A protein surface crowded with charges of both signs poses an awkward problem for a binder. Burying a charged or polar group strips away its water, a cost that must be repaid by suitable partners or by nonpolar packing nearby. The site here, on a carboxymuconolactone decarboxylase family protein from Alphaproteobacteria, is such a surface: mostly helical, with acidic and basic side chains interspersed among hydrophobic ones.

The target sequence is: MTGFKIDAKARLSIELALTAGRRDPIFVRQQEKDAKALGMTGAEIDLARNGSSFDFQLSRAMALALSSNAENRERGMKAGLDAQACADIERIAASYINRSQLRSA

The starting binder is an antibody Fv: VH: QVQLQQSGPRLVRPSQTLSLTCAISGDSISENGYYWSWIRQSPSRGLEWLGRTDPNDPSRNKYAVSVESRITVNPDTSRNQFTLQLNSVTPEDTALYYCARGLALIDRPDIFLYWGQGTLVTVSS VL: QSALTQPASVSGSPGQSITISCTGTSSNIGNGDNVHWYQQHPDKAPKVLLYEVSKRPSGVSSRFSGSKSGNTASLTISGLQAEDQADYHCQSRDSSGRTVFGGGTKLTVL

A model of the two together, with the target as the first chain:
């Protein structure tokens, strides 16, 4: 099983998925510029905002980021994410948790 | 688009503190996933990364070993800016100073896509 | 002393290929996709040229390519052009998570 690493494209894809509900056009546009600057296509950006990727391992990484639980971690590991990658993805996702709580409050 | 605008003195005397400011427009300094760095350049040393701040998690702040005892990099989210403070400067601190926004990555270096215009600081009597 | 070693200068004629090396250790260059390259024209800030060893940002010509073997990364410029005359910097990350740069390479196009 080929090991998955969180490269720059994966990091931006996970961020795009986690922030897909943001409505601040300045933030959204800057995020898109950063992704395009590093070679992501419009299609890749659109898929990432929907929590998907042409890359299966990255799709599993985004699923774990969007819903960090044992089931999604296990599915990610079966797809080739090692324990450190899963922990890193969960840590990234945790930095966005307070956004949802603030909106609920 | 994000832009970084630097300000600060161009001449500092030895033993004083060098203070530079980097003002951000086009995005918030507090967005997740980025580090805000100071990088300097001299003919003898080339580019030298000095340190970074994460406004959302100060435990991720880090400084180059060579300046670690003298440097602080601080965010000011209310003014959308961050600062360099370098204490006890000597002529060896004479350099062109840049601020930069780094895409924060795990297990690989930050990618500096956006840089300030540069500030040439001379440390001299 | 720079943590990464680059040649101080390299020269070539238009149309030729040149290679700039960047040598570190197993804890930085040798540890994964741990290298970025920046191009810097006079009086300008550095600009990302390659990232993660060999990946090109949008707008960077395919004449620029990157590779790595052991603890040495290489930037190759094929079909050398006058506008390629610039300084070139390699970047890595040390084992403590600090950014380190090479000393820089001045490329002269003859």
């Amino acid at each position: 099983m080929t090991g998955f690493k969180i490269d720059a494209k994966a990091r931006l894809s996970i961020e795009l998925a986690l922030t897909a509900g943001r409505r601040d056009p300045i933030f959204v546009r800057q995020q898109e510029k950063d992704a395009k600057a590093l070679g992501m296509t419009g299609a890749e950006i659109d898929l990432a905002r929907n929590g998907s990727s042409f890359d299966f391992q990255l799709s599993r990484a985004m699923a774990l980021a969007l819903s960090s639980n044992a089931e999604n971690r296990e599915r990610g590991m079966k797809a080739g994410l090692d324990a450190q990658a899963c922990a890193d993805i969960e840590r990234i996702a945790a930095s966005y948790i307070n956004r949802s709580q603030l909106r609920s409050a | 688009q994000v832009q970084l605008q630097q300000s600060g003195p161009r001449l500092v005397r030895p033993s004083q503190t060098l203070s530079l400011t980097c003002a951000i427009s086009g995005d918030s300094i507090s967005e997740n996933g980025y580090y805000w760095s100071w990088i300097r350049q001299s003919p003898s040393r080339g580019l030298e990364w000095l340190g970074r701040t994460d406004p959302n998690d100060p435990s991720r702040n880090k400084y180059a070993v060579s300046v670690e005892s003298r440097i602080t990099v601080n965010p000011d989210t209310s003014r959308n800016q961050f600062t360099l403070q370098l204490n006890s400067v000597t002529p060896e601190d004479t350099a062109l100073y840049y601020c930069a926004r780094g895409l924060a990555l795990i297990d690989r270096p930050d990618i500096f896509l956006y840089w300030g215009q540069g500030t040439l600081v001379t440390v001299s009597s | 002393q720079s943590a990464l070693t680059q040649p101080a200068s390299v020269s070539g004629s238009p149309g030729q290929s040149i290679t700039i090396s960047c040598t570190g250790t197993s804890s930085n260059i040798g540890n994964g996709d741990n290298v970025h390259w920046y191009q810097q024209h006079p009086d300008k800030a550095p600009k990302v040229l390659l990232y993660e060893v060999s990946k090109r940002p949008s707008g960077v010509s395919s004449r620029f390519s990157g590779s790595k073997s052991g603890n040495t990364a290489s930037l190759t410029i094929s079909g050398l052009q006058a506008e390629d005359q610039a300084d070139y910097h390699c970047q890595s990350r040390d084992s403590s998570g600090r950014t380190v740069f090479g000393g820089g390479t001045k490329l002269t196009v003859l």

Binder residues are marked HC (heavy chain) or LC (light chain), with numbering sequential along each chain. All structures and binding outcomes here come from a computer model's assessment of the interface, not from measurement. Each round mutates the best design so far, called the parent.

Round 1 combines HC Y114L with LC P57W. HC Tyr114, in CDR-H3, hydrogen bonds to target Gln30 and Asp34, while the framework residue LC Pro57 only grazes target Ala37. The pair is predicted to be strongly deleterious and is dropped. The model cannot place the variant reliably. Leucine cannot make tyrosine's hydrogen bonds, and tryptophan adds considerable bulk, so either mutation could be responsible.

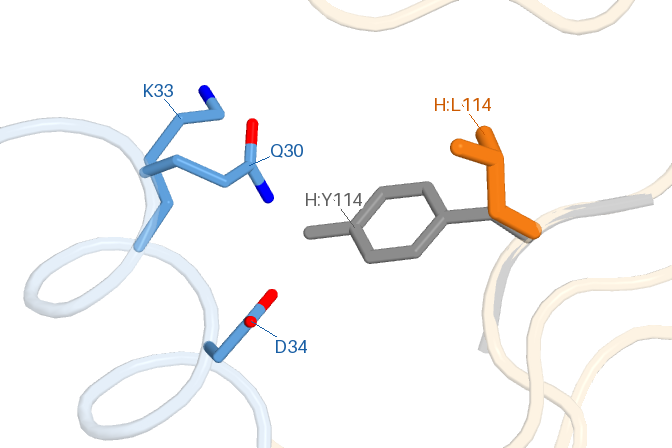
HC Y114L is overlaid on the parent's pose near target Gln30, Lys33 and Asp34, with the old side chain gray, the new one orange and target residues blue. These views use one predicted model apiece and draw its polar contacts as dashes; the description keeps to bonds found in a majority of the models.

Round 2 makes LC N31R in CDR-L1, where the asparagine has no consistent contact with the target. The variant scores above the parent and replaces it. The arginine finds no lasting partner either, so direct contacts do not explain the gain.

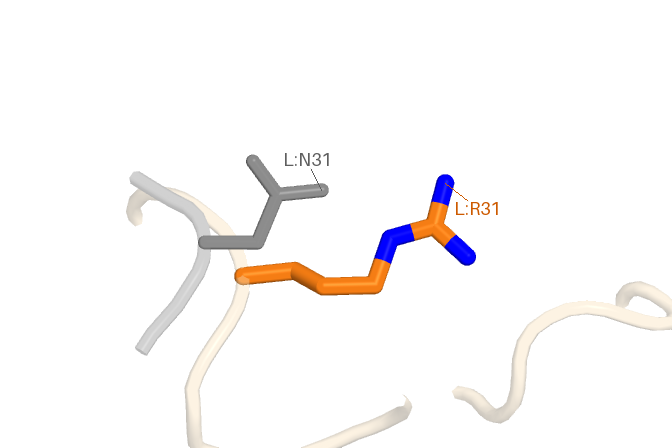
LC N31R is shown with no target residue near enough to draw.

Round 3 tries HC I111M in CDR-H3, where isoleucine rests against target Leu38. The result falls far below the parent, and isoleucine stays. No dependable binding pose emerges. Both residues are hydrophobic, so shape probably matters: flexible methionine may not brace the loop as compact, branched isoleucine does.

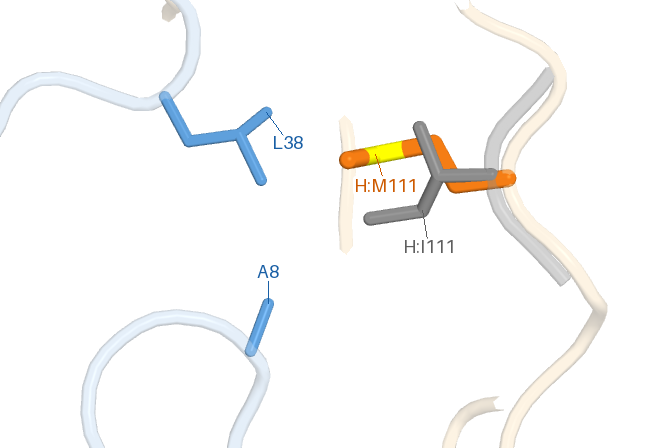
HC I111M is overlaid on the parent's pose beside target Ala8 and Leu38.

Round 4 introduces HC E31D in CDR-H1. The parent's glutamate forms salt bridges with target Arg22 and Arg99 and lies against target Phe27. The mutation is predicted to be neutral and is not kept. Aspartate retains the Arg22 and Phe27 contacts but loses Arg99, and HC Asp27 loses its contact with target Gln30. The two lost contacts appear to contribute little.

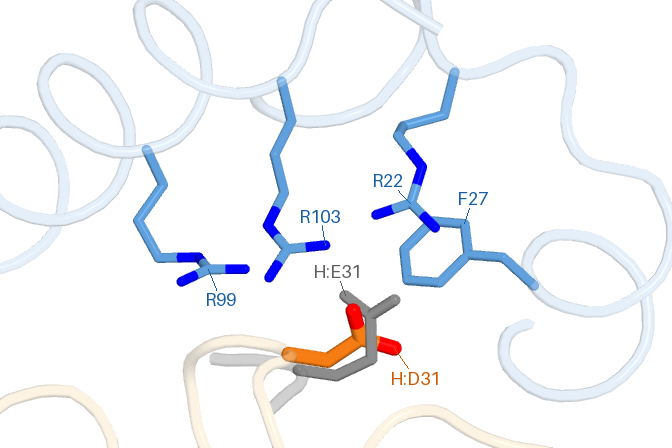
HC E31D is shown with target Arg22, Phe27, Arg99 and Arg103.

Round 5 tests HC I106V in CDR-H3, where isoleucine packs against target Asp88 and Ile92. It scores below the parent and is set aside. Valine, one carbon smaller, only brushes target Ile6 and Asp88, suggesting that isoleucine's extra reach provides useful packing.

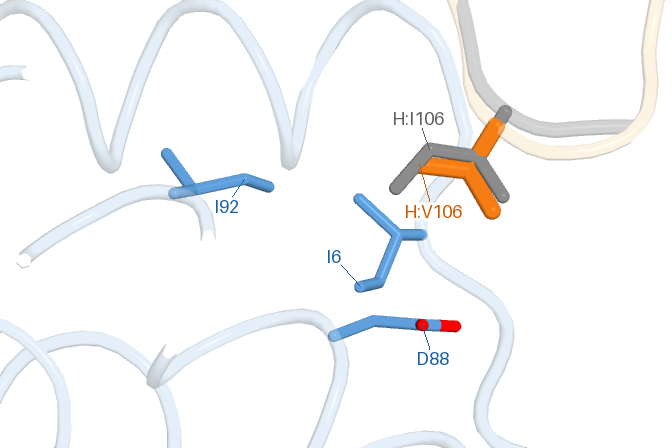
HC I106V is shown with target Ile6, Asp88 and Ile92.

Round 6 makes HC D27N, changing a CDR-H1 aspartate that touches target Gln30. This is predicted to be strongly deleterious, so aspartate remains. The variant has no trustworthy pose. The Gln30 contact is a poor explanation, since round 4 loses it without penalty. The negative charge may instead support the loop's shape or complement basic residues on the target.

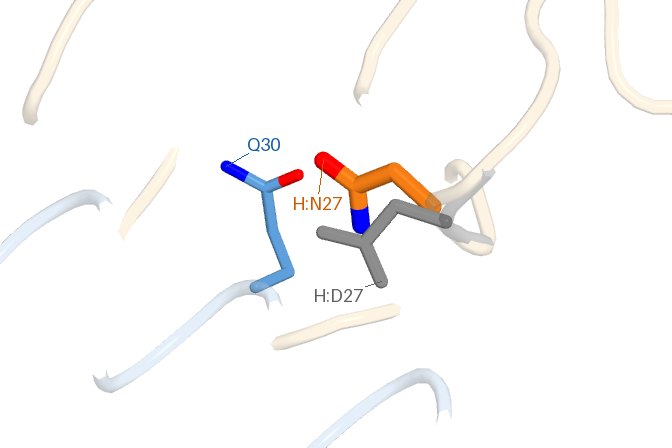
HC D27N is overlaid on the parent's pose next to target Gln30.

Round 7 puts HC I106H in place of the isoleucine that meets target Asp88 and Ile92. It scores far below the parent and is discarded. The model settles on no reliable arrangement. Taken with valine, this suggests that the position needs an aliphatic side chain of sufficient length, which a flat, polar ring imitates poorly.

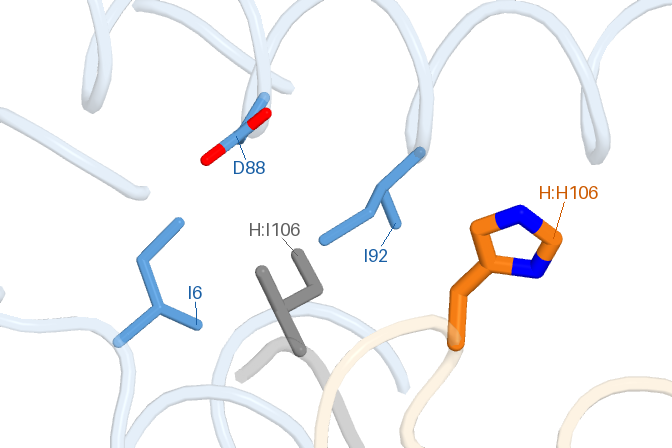
HC I106H is overlaid on the parent's pose among target Ile6, Asp88 and Ile92.

Round 8 tries HC Y114W, replacing the tyrosine that hydrogen bonds to target Gln30 and Asp34. The mutation is predicted to be strongly deleterious, and tyrosine stays. Tryptophan keeps the bond to Asp34 but loses the one to Gln30. A tyrosine hydroxyl can both donate and accept, whereas the indole NH only donates, and the larger ring may also fit less well.

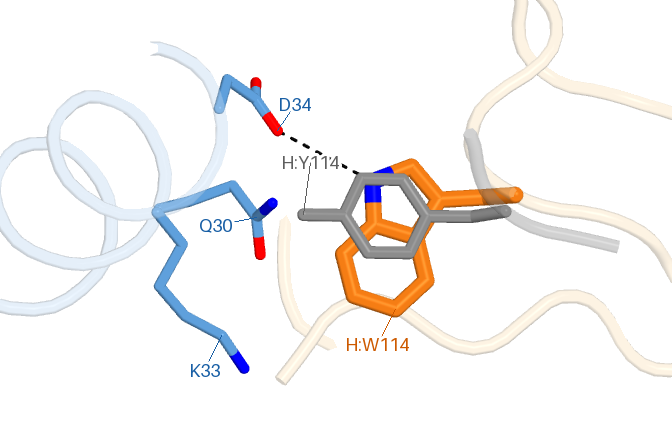
HC Y114W is shown with target Gln30, Lys33 and Asp34.

Round 9 pairs HC Y35S with HC R108L. HC Tyr35, in CDR-H1, has no persistent target contact, and HC Arg108, in CDR-H3, leans on target Asp7 without forming a salt bridge. Together they are predicted to be beneficial, and both enter the parent. The serine makes no regular contact, while leucine still meets Asp7. Elsewhere, HC Leu103 gains packing with target Ala8, as does LC Ser58 with target Ala37. HC Asp107 comes near the like-charged target Asp88, and HC Asp27 leaves target Gln30. The loops may settle more favorably overall, but neither mutation can be credited alone.

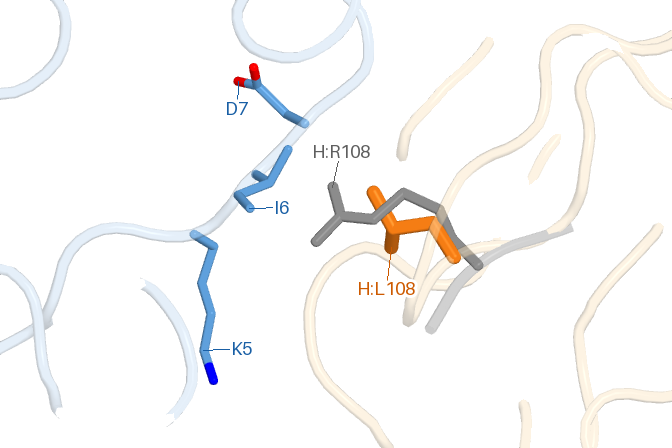
HC R108L is shown with target Lys5, Ile6 and Asp7.

Round 10 makes HC R101Y at the base of CDR-H3, where arginine forms a salt bridge with target Asp34. The variant scores far below the parent and is dropped. Its placement on the target is uncertain. Tyrosine offers the carboxylate no positive charge, a likely cause of the decline.

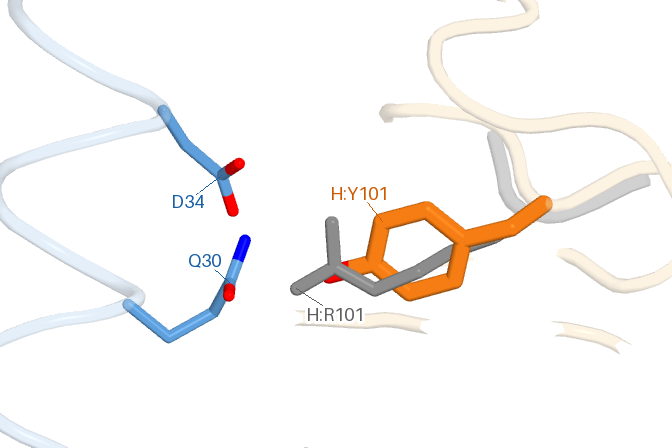
HC R101Y is shown with target Gln30 and Asp34.

Round 11 replaces the same salt-bridging arginine through HC R101S. This too is predicted to be strongly deleterious and is not kept. Serine makes no sustained target contact, and HC Glu31 loses its bridge to target Arg99. With large and small neutral residues both faring badly, charge and reach seem more important than simple crowding.

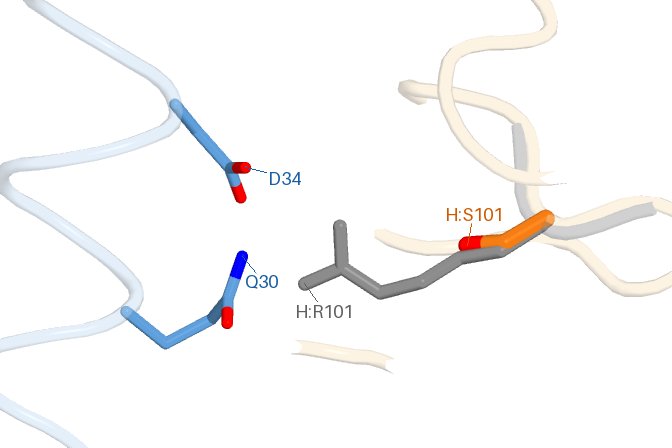
HC R101S is shown with target Gln30 and Asp34.

Round 12 tests HC L113Y in CDR-H3, where leucine sits against target Leu38. It scores far below the parent, which keeps its leucine. Tyrosine contacts target Ala37 instead, and other interactions disappear: HC Leu103 with target Leu12, HC Tyr114 with target Asp34, and HC Glu31 with target Arg99. Such scattered losses suggest that the bulky ring shifts the binder's seating.

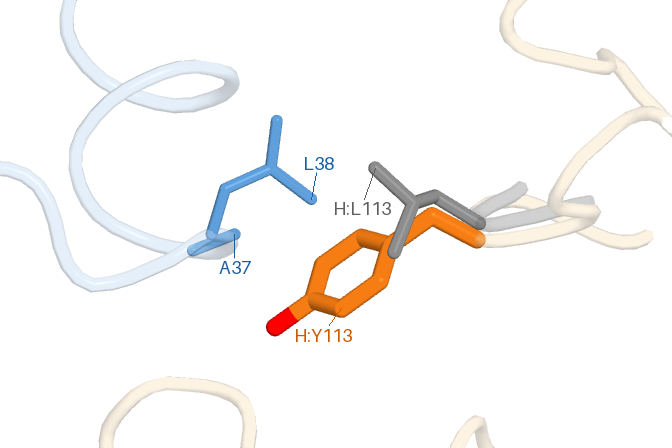
HC L113Y is shown with target Ala37 and Leu38.

Round 13 introduces HC N32W in CDR-H1, where asparagine touches target Tyr96. The mutation is predicted to be neutral, leaving the parent unchanged. Tryptophan spreads across target Ser95, Tyr96 and Arg99, and the backbone of HC Ala104 gains a hydrogen bond to target Arg11. The cost of accommodating the large ring may cancel these additions.

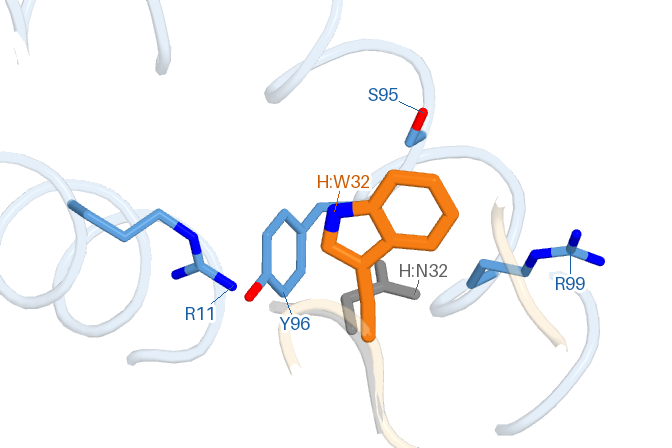
HC N32W is shown with target Arg11, Ser95, Tyr96 and Arg99.

Round 14 tries HC N32L at that same asparagine beside target Tyr96. It scores above the parent and is carried forward. Leucine covers target Ser95, Tyr96 and Arg99, and its backbone hydrogen bonds to Tyr96. The bond from HC Ala104 to target Arg11 appears again, while HC Glu31 loses target Arg99 and LC Ser58 loses its packing on target Ala37. Leucine probably supplies coverage like tryptophan's in a smaller shape that permits the added backbone bond.

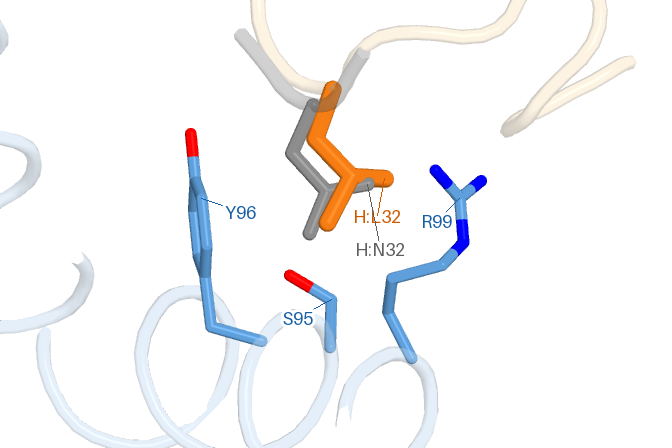
HC N32L is shown with target Ser95, Tyr96 and Arg99.

Round 15 makes HC R101E at the arginine paired with target Asp34. It is predicted to be strongly deleterious, and arginine stays. No credible pose is found. Like tyrosine and serine, glutamate cannot form the salt bridge, and it probably repels Asp34 as well.

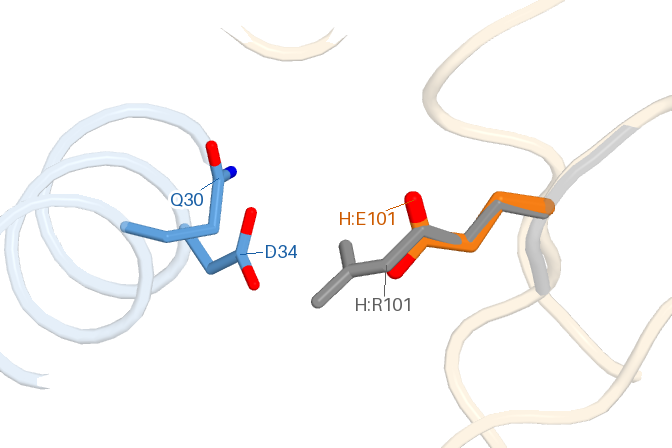
HC R101E is overlaid on the parent's pose near target Gln30 and Asp34.

The best design is the round 14 variant, carrying LC N31R and HC N32L, Y35S and R108L. It scores far above the start, and its interface is predicted with confidence.

Its sequence is: VH: QVQLQQSGPRLVRPSQTLSLTCAISGDSISELGYSWSWIRQSPSRGLEWLGRTDPNDPSRNKYAVSVESRITVNPDTSRNQFTLQLNSVTPEDTALYYCARGLALIDLPDIFLYWGQGTLVTVSS VL: QSALTQPASVSGSPGQSITISCTGTSSNIGRGDNVHWYQQHPDKAPKVLLYEVSKRPSGVSSRFSGSKSGNTASLTISGLQAEDQADYHCQSRDSSGRTVFGGGTKLTVL

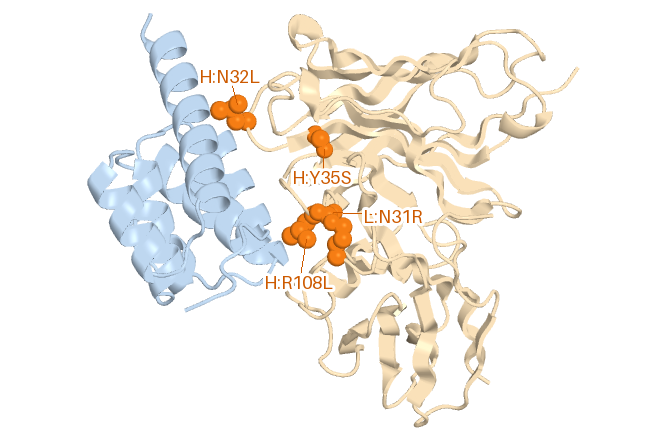
The whole final complex shows the target in pale blue and the binder in pale orange, with side chains that differ from the start as orange spheres.

The predictions favor a binder with a precise polar anchor at target Asp34: a positive charge from HC Arg101, and hydrogen bonds from HC Tyr34 and HC Tyr114, the latter also reaching target Gln30. Around it they favor fitted aliphatic side chains, with HC Ile111 and HC Leu113 on target Leu38, HC Ile106 by target Asp88, and HC Leu32 against target Ser95, Tyr96 and Arg99. Either acidic residue serves at HC position 31, opposite target Arg22, while HC position 27 prefers aspartate to asparagine. LC Arg31 and the pairing of HC Ser35 with HC Leu108 are also favored, for less clear reasons.

The predictions argue against removing or reversing the anchor's charge, exchanging HC Tyr114 for tryptophan, and substituting shorter, more flexible or aromatic residues at the snug CDR-H3 positions. On this surface, even a conservative mutation can be costly, and extra contacts alone do not ensure better predicted binding.